The target is the bacterial UPF0102 protein SAMN04515665_12145.

Target sequence: MPPTTELGARGERIAVAYLTDAGLRVLDRNWRCREGELDLVARDGDALVFCEVKTRRGTGYGHPVEAVTPAKRRRIRVLAQRWLAAHDDHAPVVRFDVVGVLVRPERPAVVTHLRGAFS

Starting minibinder sequence: MPRYQEFNRAELEEFERRTLAELRRRGASQEVLDRTAEFFAFFFAIGAMFAEPGATVVIDVDAFLDELDAQ

Computed backbone of the complex, before any changes:
Amino acid sequence: MPPTTELGARGERIAVAYLTDAGLRVLDRNWRCREGELDLVARDGDALVFCEVKTRRGTGYGHPVEAVTPAKRRRIRVLAQRWLAAHDDHAPVVRFDVVGVLVRPERPAVVTHLRGAFS
Amino acid sequence: MPRYQEFNRAELEEFERRTLAELRRRGASQEVLDRTAEFFAFFFAIGAMFAEPGATVVIDVDAFLDELDAQ
């Protein structure tokens, strides 16, 4: 999901820094095609990782996190296929991840990472 | 030693229990305990978001614990 606010843009920057520090190589950010947009695309060894970034403010976390619907999974897979075709890339493994970023005023963000959210 | 640690659900539950127990042992205020519970609620929510068997939550444990101690 592309950042459309200052909070989302900050969360994405934090997620990129986290993924880079964790050893992934970020290949693309906010990649768009006719079917939609991918937040992050990264390489993790032999895996090509399509990563969603979820950013929340700390004190407002009482809202439920949306479940991944079959329609959302299909959309993300279509976008991943379009990215691979556009970049002429042949990854032996494709993985779908989430990075959660909890932003707090005047404090470092809290980051967590769900590896292999779905296939 | 890896900086980032992976947790399945049971491991995350145990990490939560141990963290809260240690904070209580150290005399942490209720405000710290409540904030810690909020962080764990966020970790569990992310872990459940696309929940497939075998998915794991990754946390920088040293940075997380340092943030809990910073008051």

All structures and effects described here are computed predictions, and none rests on a binding measurement.

The first round makes the replacement F64I in helix 3 of the binder, and the result is a better predicted binder. Neither side chain keeps a steady contact with the target, so the effect appears indirect. Binder D60 gains a backbone hydrogen bond with target V111, and binder A63 settles against target V110, while binder R3 and Y4 lose their hold on target D21. The smaller isoleucine may let the neighboring strand and helix sit differently. This variant becomes the reference, the design against which replacements are judged until a better one appears.

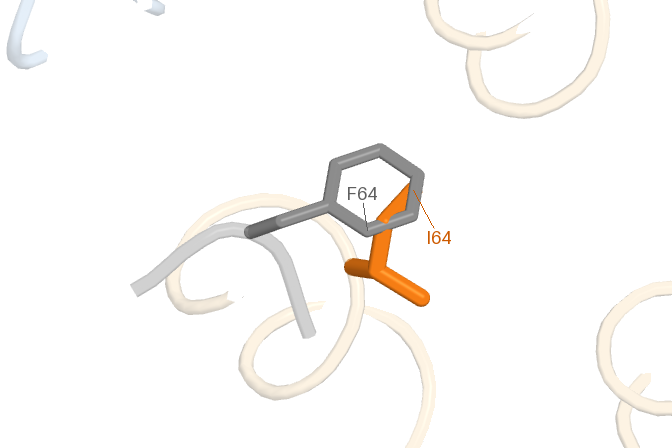
F64I, with the old binder laid onto the new pose, the old side chain in gray and the new in orange; target residues, blue in close-ups, are too distant to be drawn here. Each close-up shows one of several predicted models, with close polar atoms joined by dashes; the description keeps to bonds found in a majority of the models.

Round 2 tries A45S in helix 2, which leaves predicted binding about the same. Serine rests against target V65 just as alanine does, and its hydroxyl adds no hydrogen bond to the target. Binder F50 loses contact with target L114 at no evident cost. The reference keeps alanine.

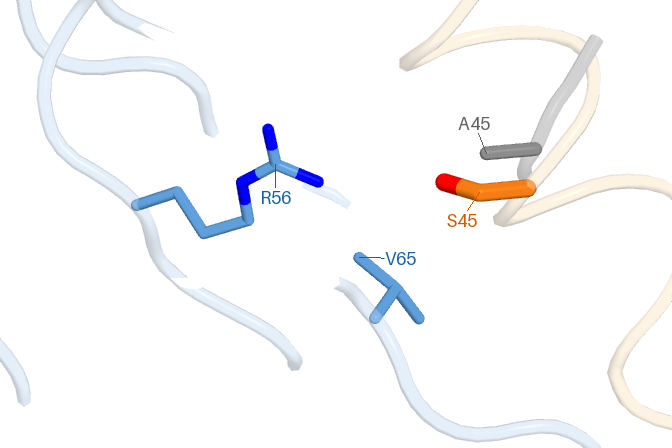
A45S, shown with target R56 and V65.

In round 3, F42Y in helix 2 is predicted to neither stabilize nor destabilize the complex. Phenylalanine lies against target R56, V65 and the strand residues G100, V101 and L102, whereas tyrosine retains only R56 and V65. Binder F39 shifts from target L102 to Y61, and binder E38 lets go of target G58 and G60. The contacts do not explain why these losses cost so little. F42 stays.

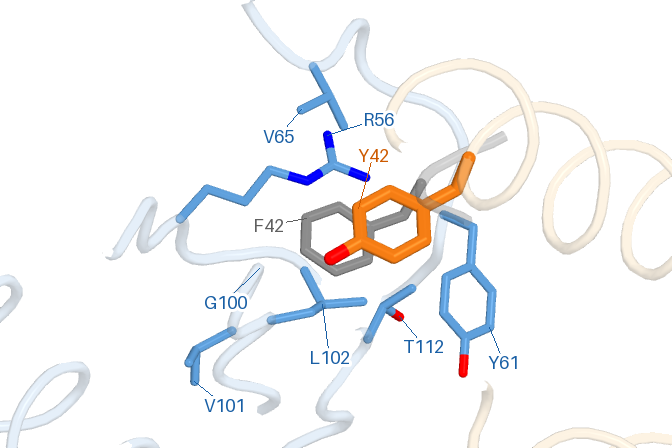
F42Y among target R56, Y61, V65, G100, V101, L102 and T112.

Round 4 places E52H in the loop after helix 2 and yields a comparable predicted binder. The glutamate touches target F118 and hydrogen bonds to S119, while histidine only grazes target A117. Binder E38 also loses its hydrogen bond to target G60. Bonds to the very end of the target chain may be worth little, since such ends are often mobile and well hydrated. The reference is unchanged.

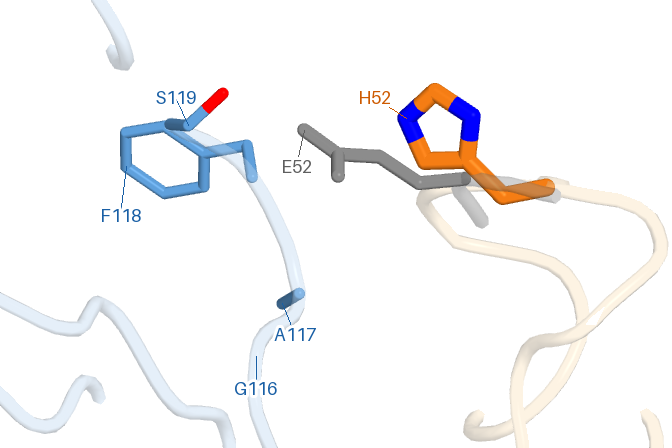
E52H beside target G116, A117, F118 and S119.

Round 5 combines G47L in helix 2 with V58T in strand 2, and the pair is predicted to stabilize the complex. Position 47 only brushes target L114, as either glycine or leucine. Position 58 keeps its backbone hydrogen bond with target H113 but gives up contact with target R115. No new contact accounts for the gain. Leucine favors a helix more than glycine does, and threonine suits an exposed strand, but this round cannot separate the two effects. Both replacements enter the reference.

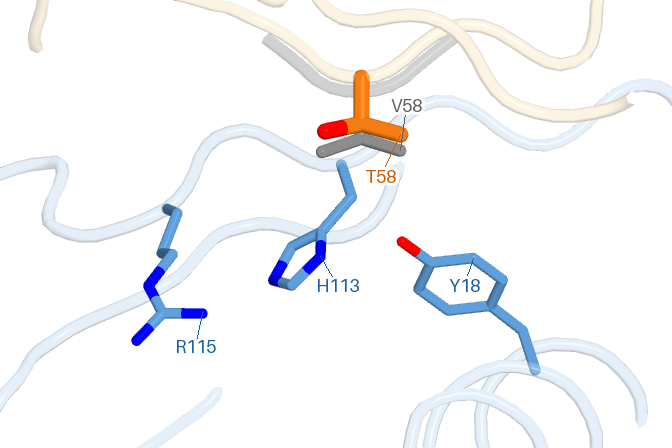
V58T, shown with target Y18, H113 and R115.

In round 6, F50A in the loop after helix 2 gives a better predicted binder. Phenylalanine reaches target V68, R73, V98, L114, A117 and F118, and alanine keeps only L114. Its neighbors, however, gain. Binder A51 forms a backbone hydrogen bond with target A117 and leans on target F118, and the backbone of binder M49 bonds to target R73. A plausible reading is that the ring, for all its contacts, holds the loop away from a more favorable position. A50 is carried forward.

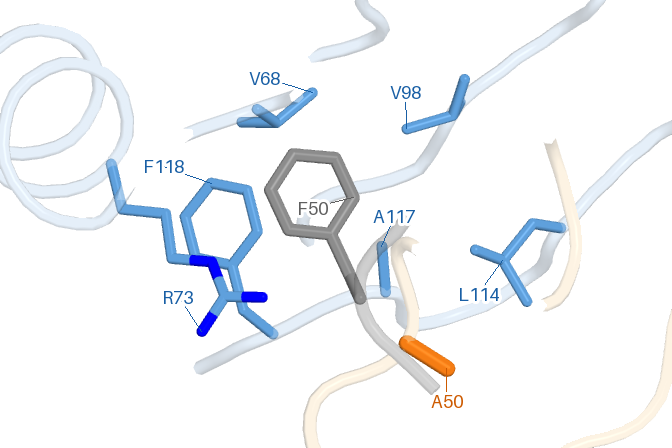
F50A among target V68, R73, V98, L114, A117 and F118.

Round 7 tests E38Q in helix 2, with no appreciable change in the predicted stability of the complex. Glutamate forms a salt bridge with target R56, touches G58 and hydrogen bonds to the backbone of G60. Neutral glutamine makes only glancing contact with G60. The polar interactions perhaps do little more than repay the cost of drawing the glutamate out of water. The reference retains E38.

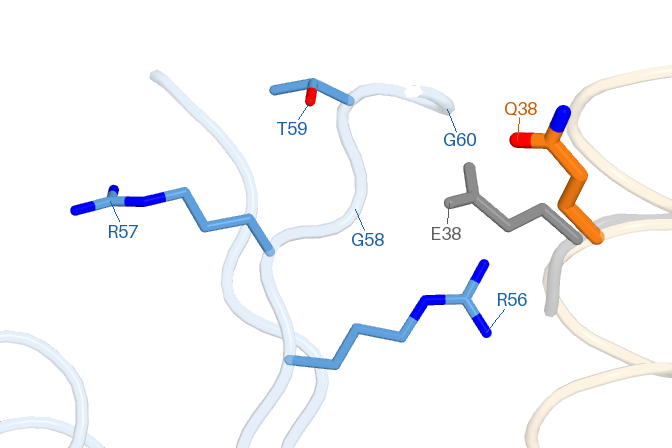
E38Q beside target R56, R57, G58, T59 and G60.

Round 8 brings V57Y into strand 2, and the variant is neither a better nor a poorer predicted binder. Both side chains lie along target T112, H113 and L114. Elsewhere, binder E52 gains hydrogen bonds to target A117 and S119 and takes over the contact with target F118 from binder A51. Binder I46 loses target T112, and binder M49 loses its bond to target R73. These gains and losses seem to cancel, and V57 is kept.

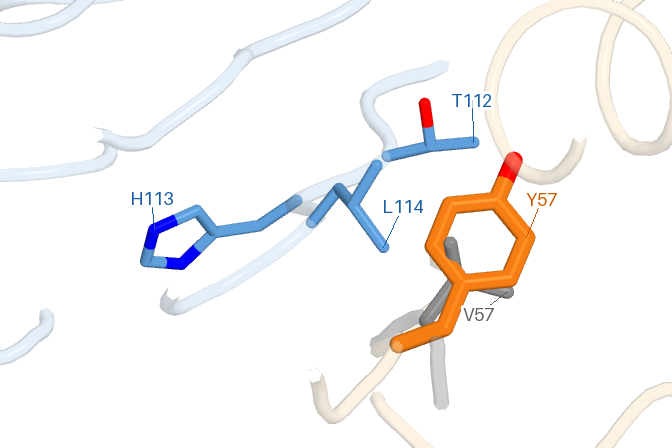
V57Y, shown with target T112, H113 and L114.

In round 9, the loop replacement A50L is predicted to destabilize the complex. Leucine keeps the contact with target L114 and adds one with A117. However, binder A51 loses both its backbone bond to target A117 and its contact with F118, and binder V57 parts from target L114. As with phenylalanine, a larger side chain appears to make its own contacts at its neighbors' expense. The reference keeps A50.

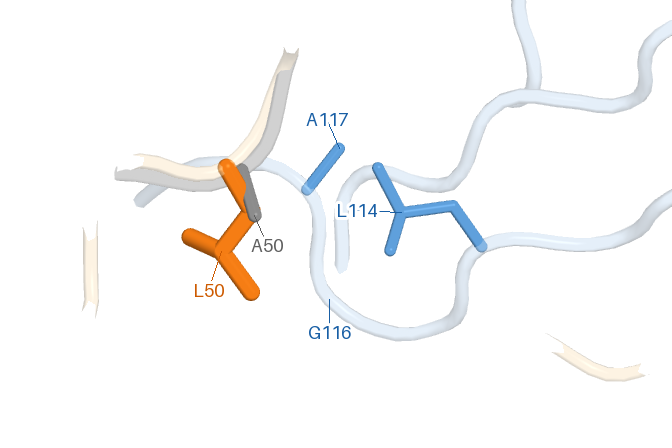
A50L beside target L114, G116 and A117.

Round 10 tries A50M at the same position and produces a poorer predicted binder. Methionine touches target L114, G116 and A117. This time the backbone bond of binder A51 survives, but its contact with target F118 is again lost. That contact is missing with phenylalanine, leucine and methionine alike, which suggests that even a flexible side chain can be too large for the loop to seat well. Alanine remains.

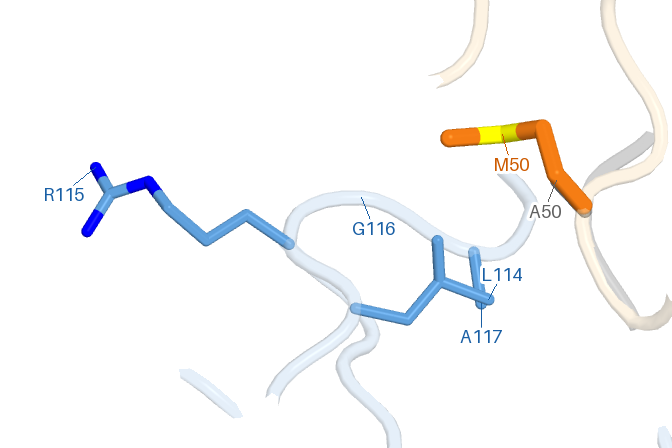
A50M beside target L114, R115, G116 and A117.

Round 11 makes M49E in helix 2, and predicted binding holds level. Methionine lies against target K54, V65 and V98. Glutamate keeps V98, trades the others for A67 and V68, and hydrogen bonds to the V68 backbone, while the bond to target R73 persists. Binder E67 gains a salt bridge with target R107 as binder E38 loses its own with target R56. New polar contacts may offset the lost nonpolar ones. M49 stays in the reference.

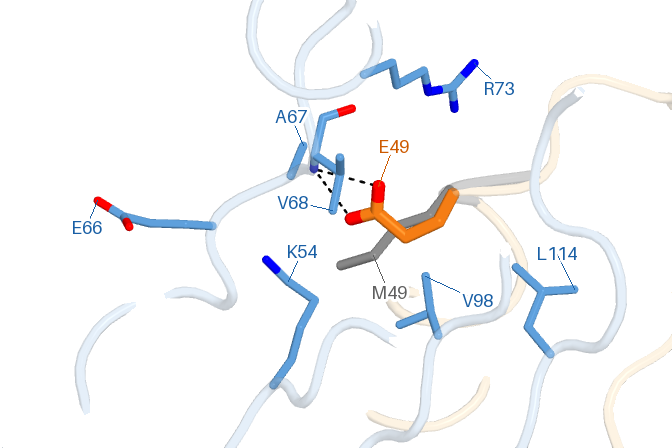
M49E among target K54, A67, V68, R73 and V98.

In round 12, E38R reverses a charge on helix 2 and gives an equivalent predicted binder. The contacts with target R56 and G58 disappear, and arginine only skims G60. Its long side chain can probably turn toward solvent and avoid the positive charge of R56, and the result again suggests that the salt bridge adds little. The replacement is not adopted.

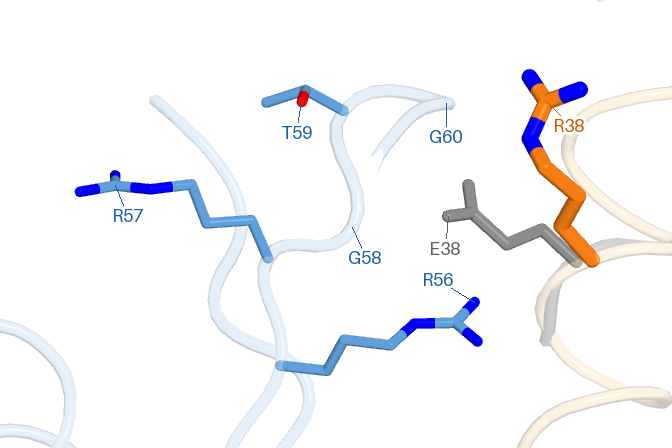
E38R, shown with the target segment from R56 to G60.

Round 13 tests M49Q in helix 2, and the complex is predicted to be about as stable as before. Glutamine gives up methionine's contacts with target K54, V65, V98 and R73. Instead it touches target A67 and bonds to the backbone of V68, much as glutamate does. This alternative arrangement apparently needs no negative charge. The reference stands.

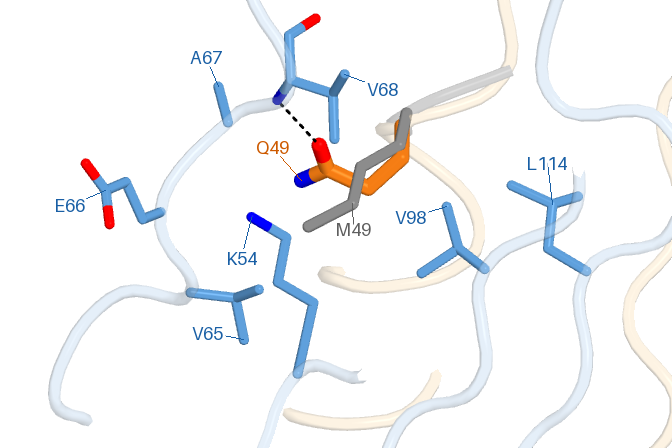
M49Q among target K54, V65, A67, V68 and V98.

Round 14 introduces E38I in helix 2, a neutral replacement for predicted binding. Isoleucine cannot form the salt bridge to target R56 or the hydrogen bond to G60, but it rests against target G58 and Y61. This target loop seems to accept a nonpolar neighbor as readily as a charged one. E38 is retained.

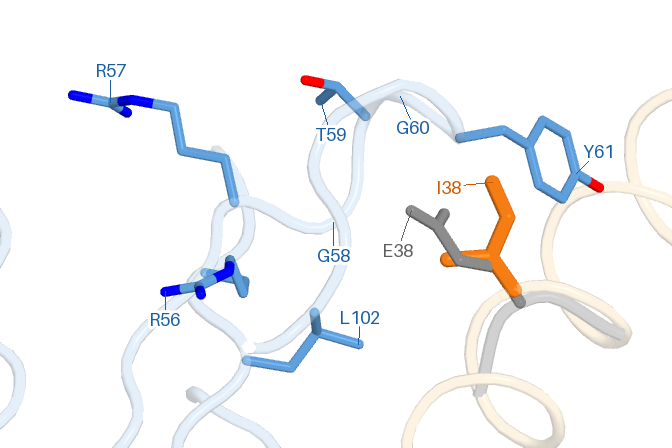
E38I beside target R56, G58, G60, Y61 and L102.

Round 15 pairs E38K in helix 2 with V57A in strand 2, and the variant matches the reference as a predicted binder. Lysine has only marginal contact with target R56, and alanine scarcely reaches target T112, H113 and L114, which valine covers. Binder F43 also loses target T112, while binder D66 gains a salt bridge with target R107. That bridge may compensate, but the separate effects of the replacements cannot be read here. Neither is kept.

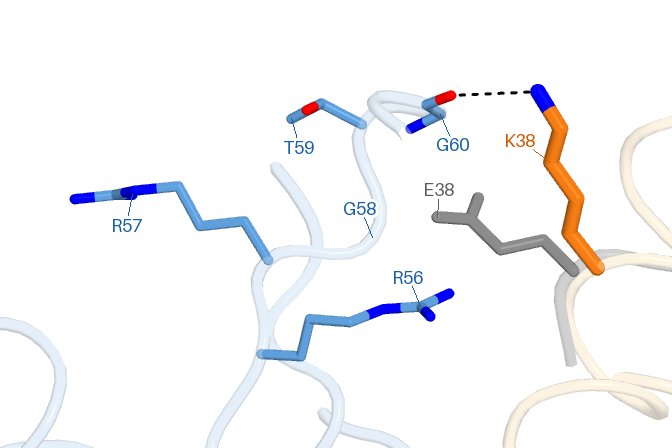
E38K beside target R56, R57, G58, T59 and G60.

In round 16, T58V restores the starting residue in strand 2 and leaves the predicted stability of the complex essentially unchanged. Both residues make the backbone hydrogen bond with target H113, and both have the branched shape that favors a strand. This points to G47L as the likelier source of the gain in round 5, although position 50 has changed in the meantime. The reference keeps T58.

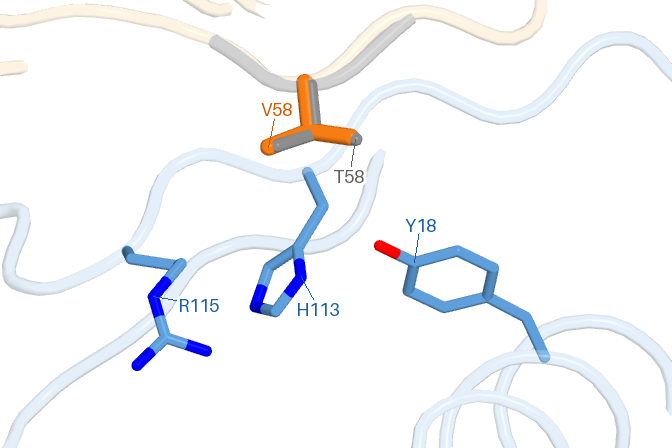
T58V, shown with target Y18, H113 and R115.

Round 17 combines M49R in helix 2 with A63V in helix 3, and together they are predicted to destabilize the complex. Arginine forms a salt bridge with the target's E52 and hydrogen bonds with the backbone of target E66 and V68, but it also brings positive charge close to target K54 and K72. Valine makes fuller contact with target V110 than alanine does, and binder F42 loses target V65. Charge repulsion is a reasonable suspect, since glutamate and glutamine are tolerated at position 49, but A63V is not tested alone and may contribute. Both are set aside.

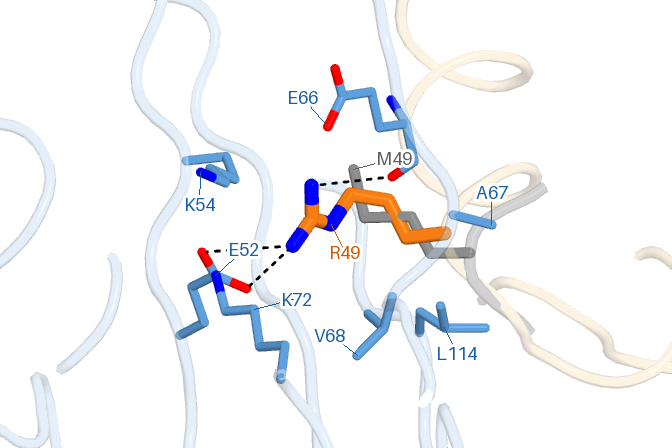
M49R among target E52, K54, E66, V68 and K72.

The best design of the series is the reference established in round 6. It carries G47L, F50A, V58T and F64I, and it is a far better predicted binder than the starting design.

Final minibinder sequence: MPRYQEFNRAELEEFERRTLAELRRRGASQEVLDRTAEFFAFFFAILAMAAEPGATVTIDVDAILDELDAQ

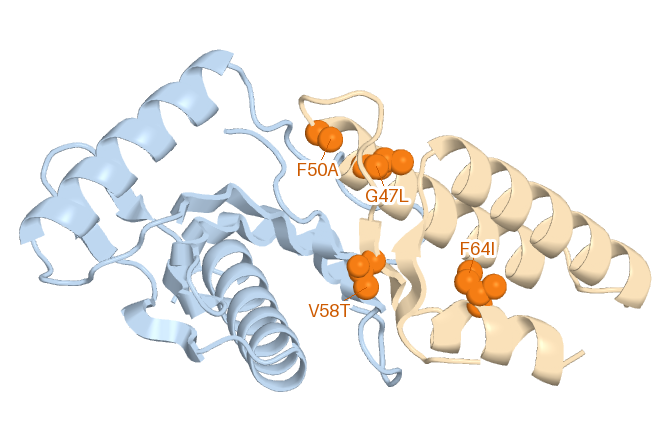
The whole final complex, with the target in pale blue, the binder in pale orange and the side chains that differ from the start as orange spheres.

Against this target, the predictions favor a nonpolar helix face supported by backbone hydrogen bonds. Binder F39, F42, F43, A45, I46 and M49 cover a target surface built around V65, V98, G100, L102, V110 and T112. Aromatic and aliphatic side chains suit this face, although tyrosine at 42 and serine at 45 are tolerated, and positions 39, 43 and 46 are never varied. Alongside it, binder T58 and D60 pair through their backbones with target H113 and V111. Threonine and valine serve equally at 58, as do valine and tyrosine at 57.

The predictions also favor residues that make little contact themselves. Alanine is preferred at binder position 50, apparently because it lets A51 lie against target A117 and F118. Isoleucine is preferred to phenylalanine at 64, and leucine probably to glycine at 47. By contrast, position 38 accepts acidic, basic, polar and nonpolar side chains, and position 49 accepts methionine, glutamate or glutamine. The features to avoid are bulk at position 50 and, less certainly, a positive charge at position 49 near target K54 and K72.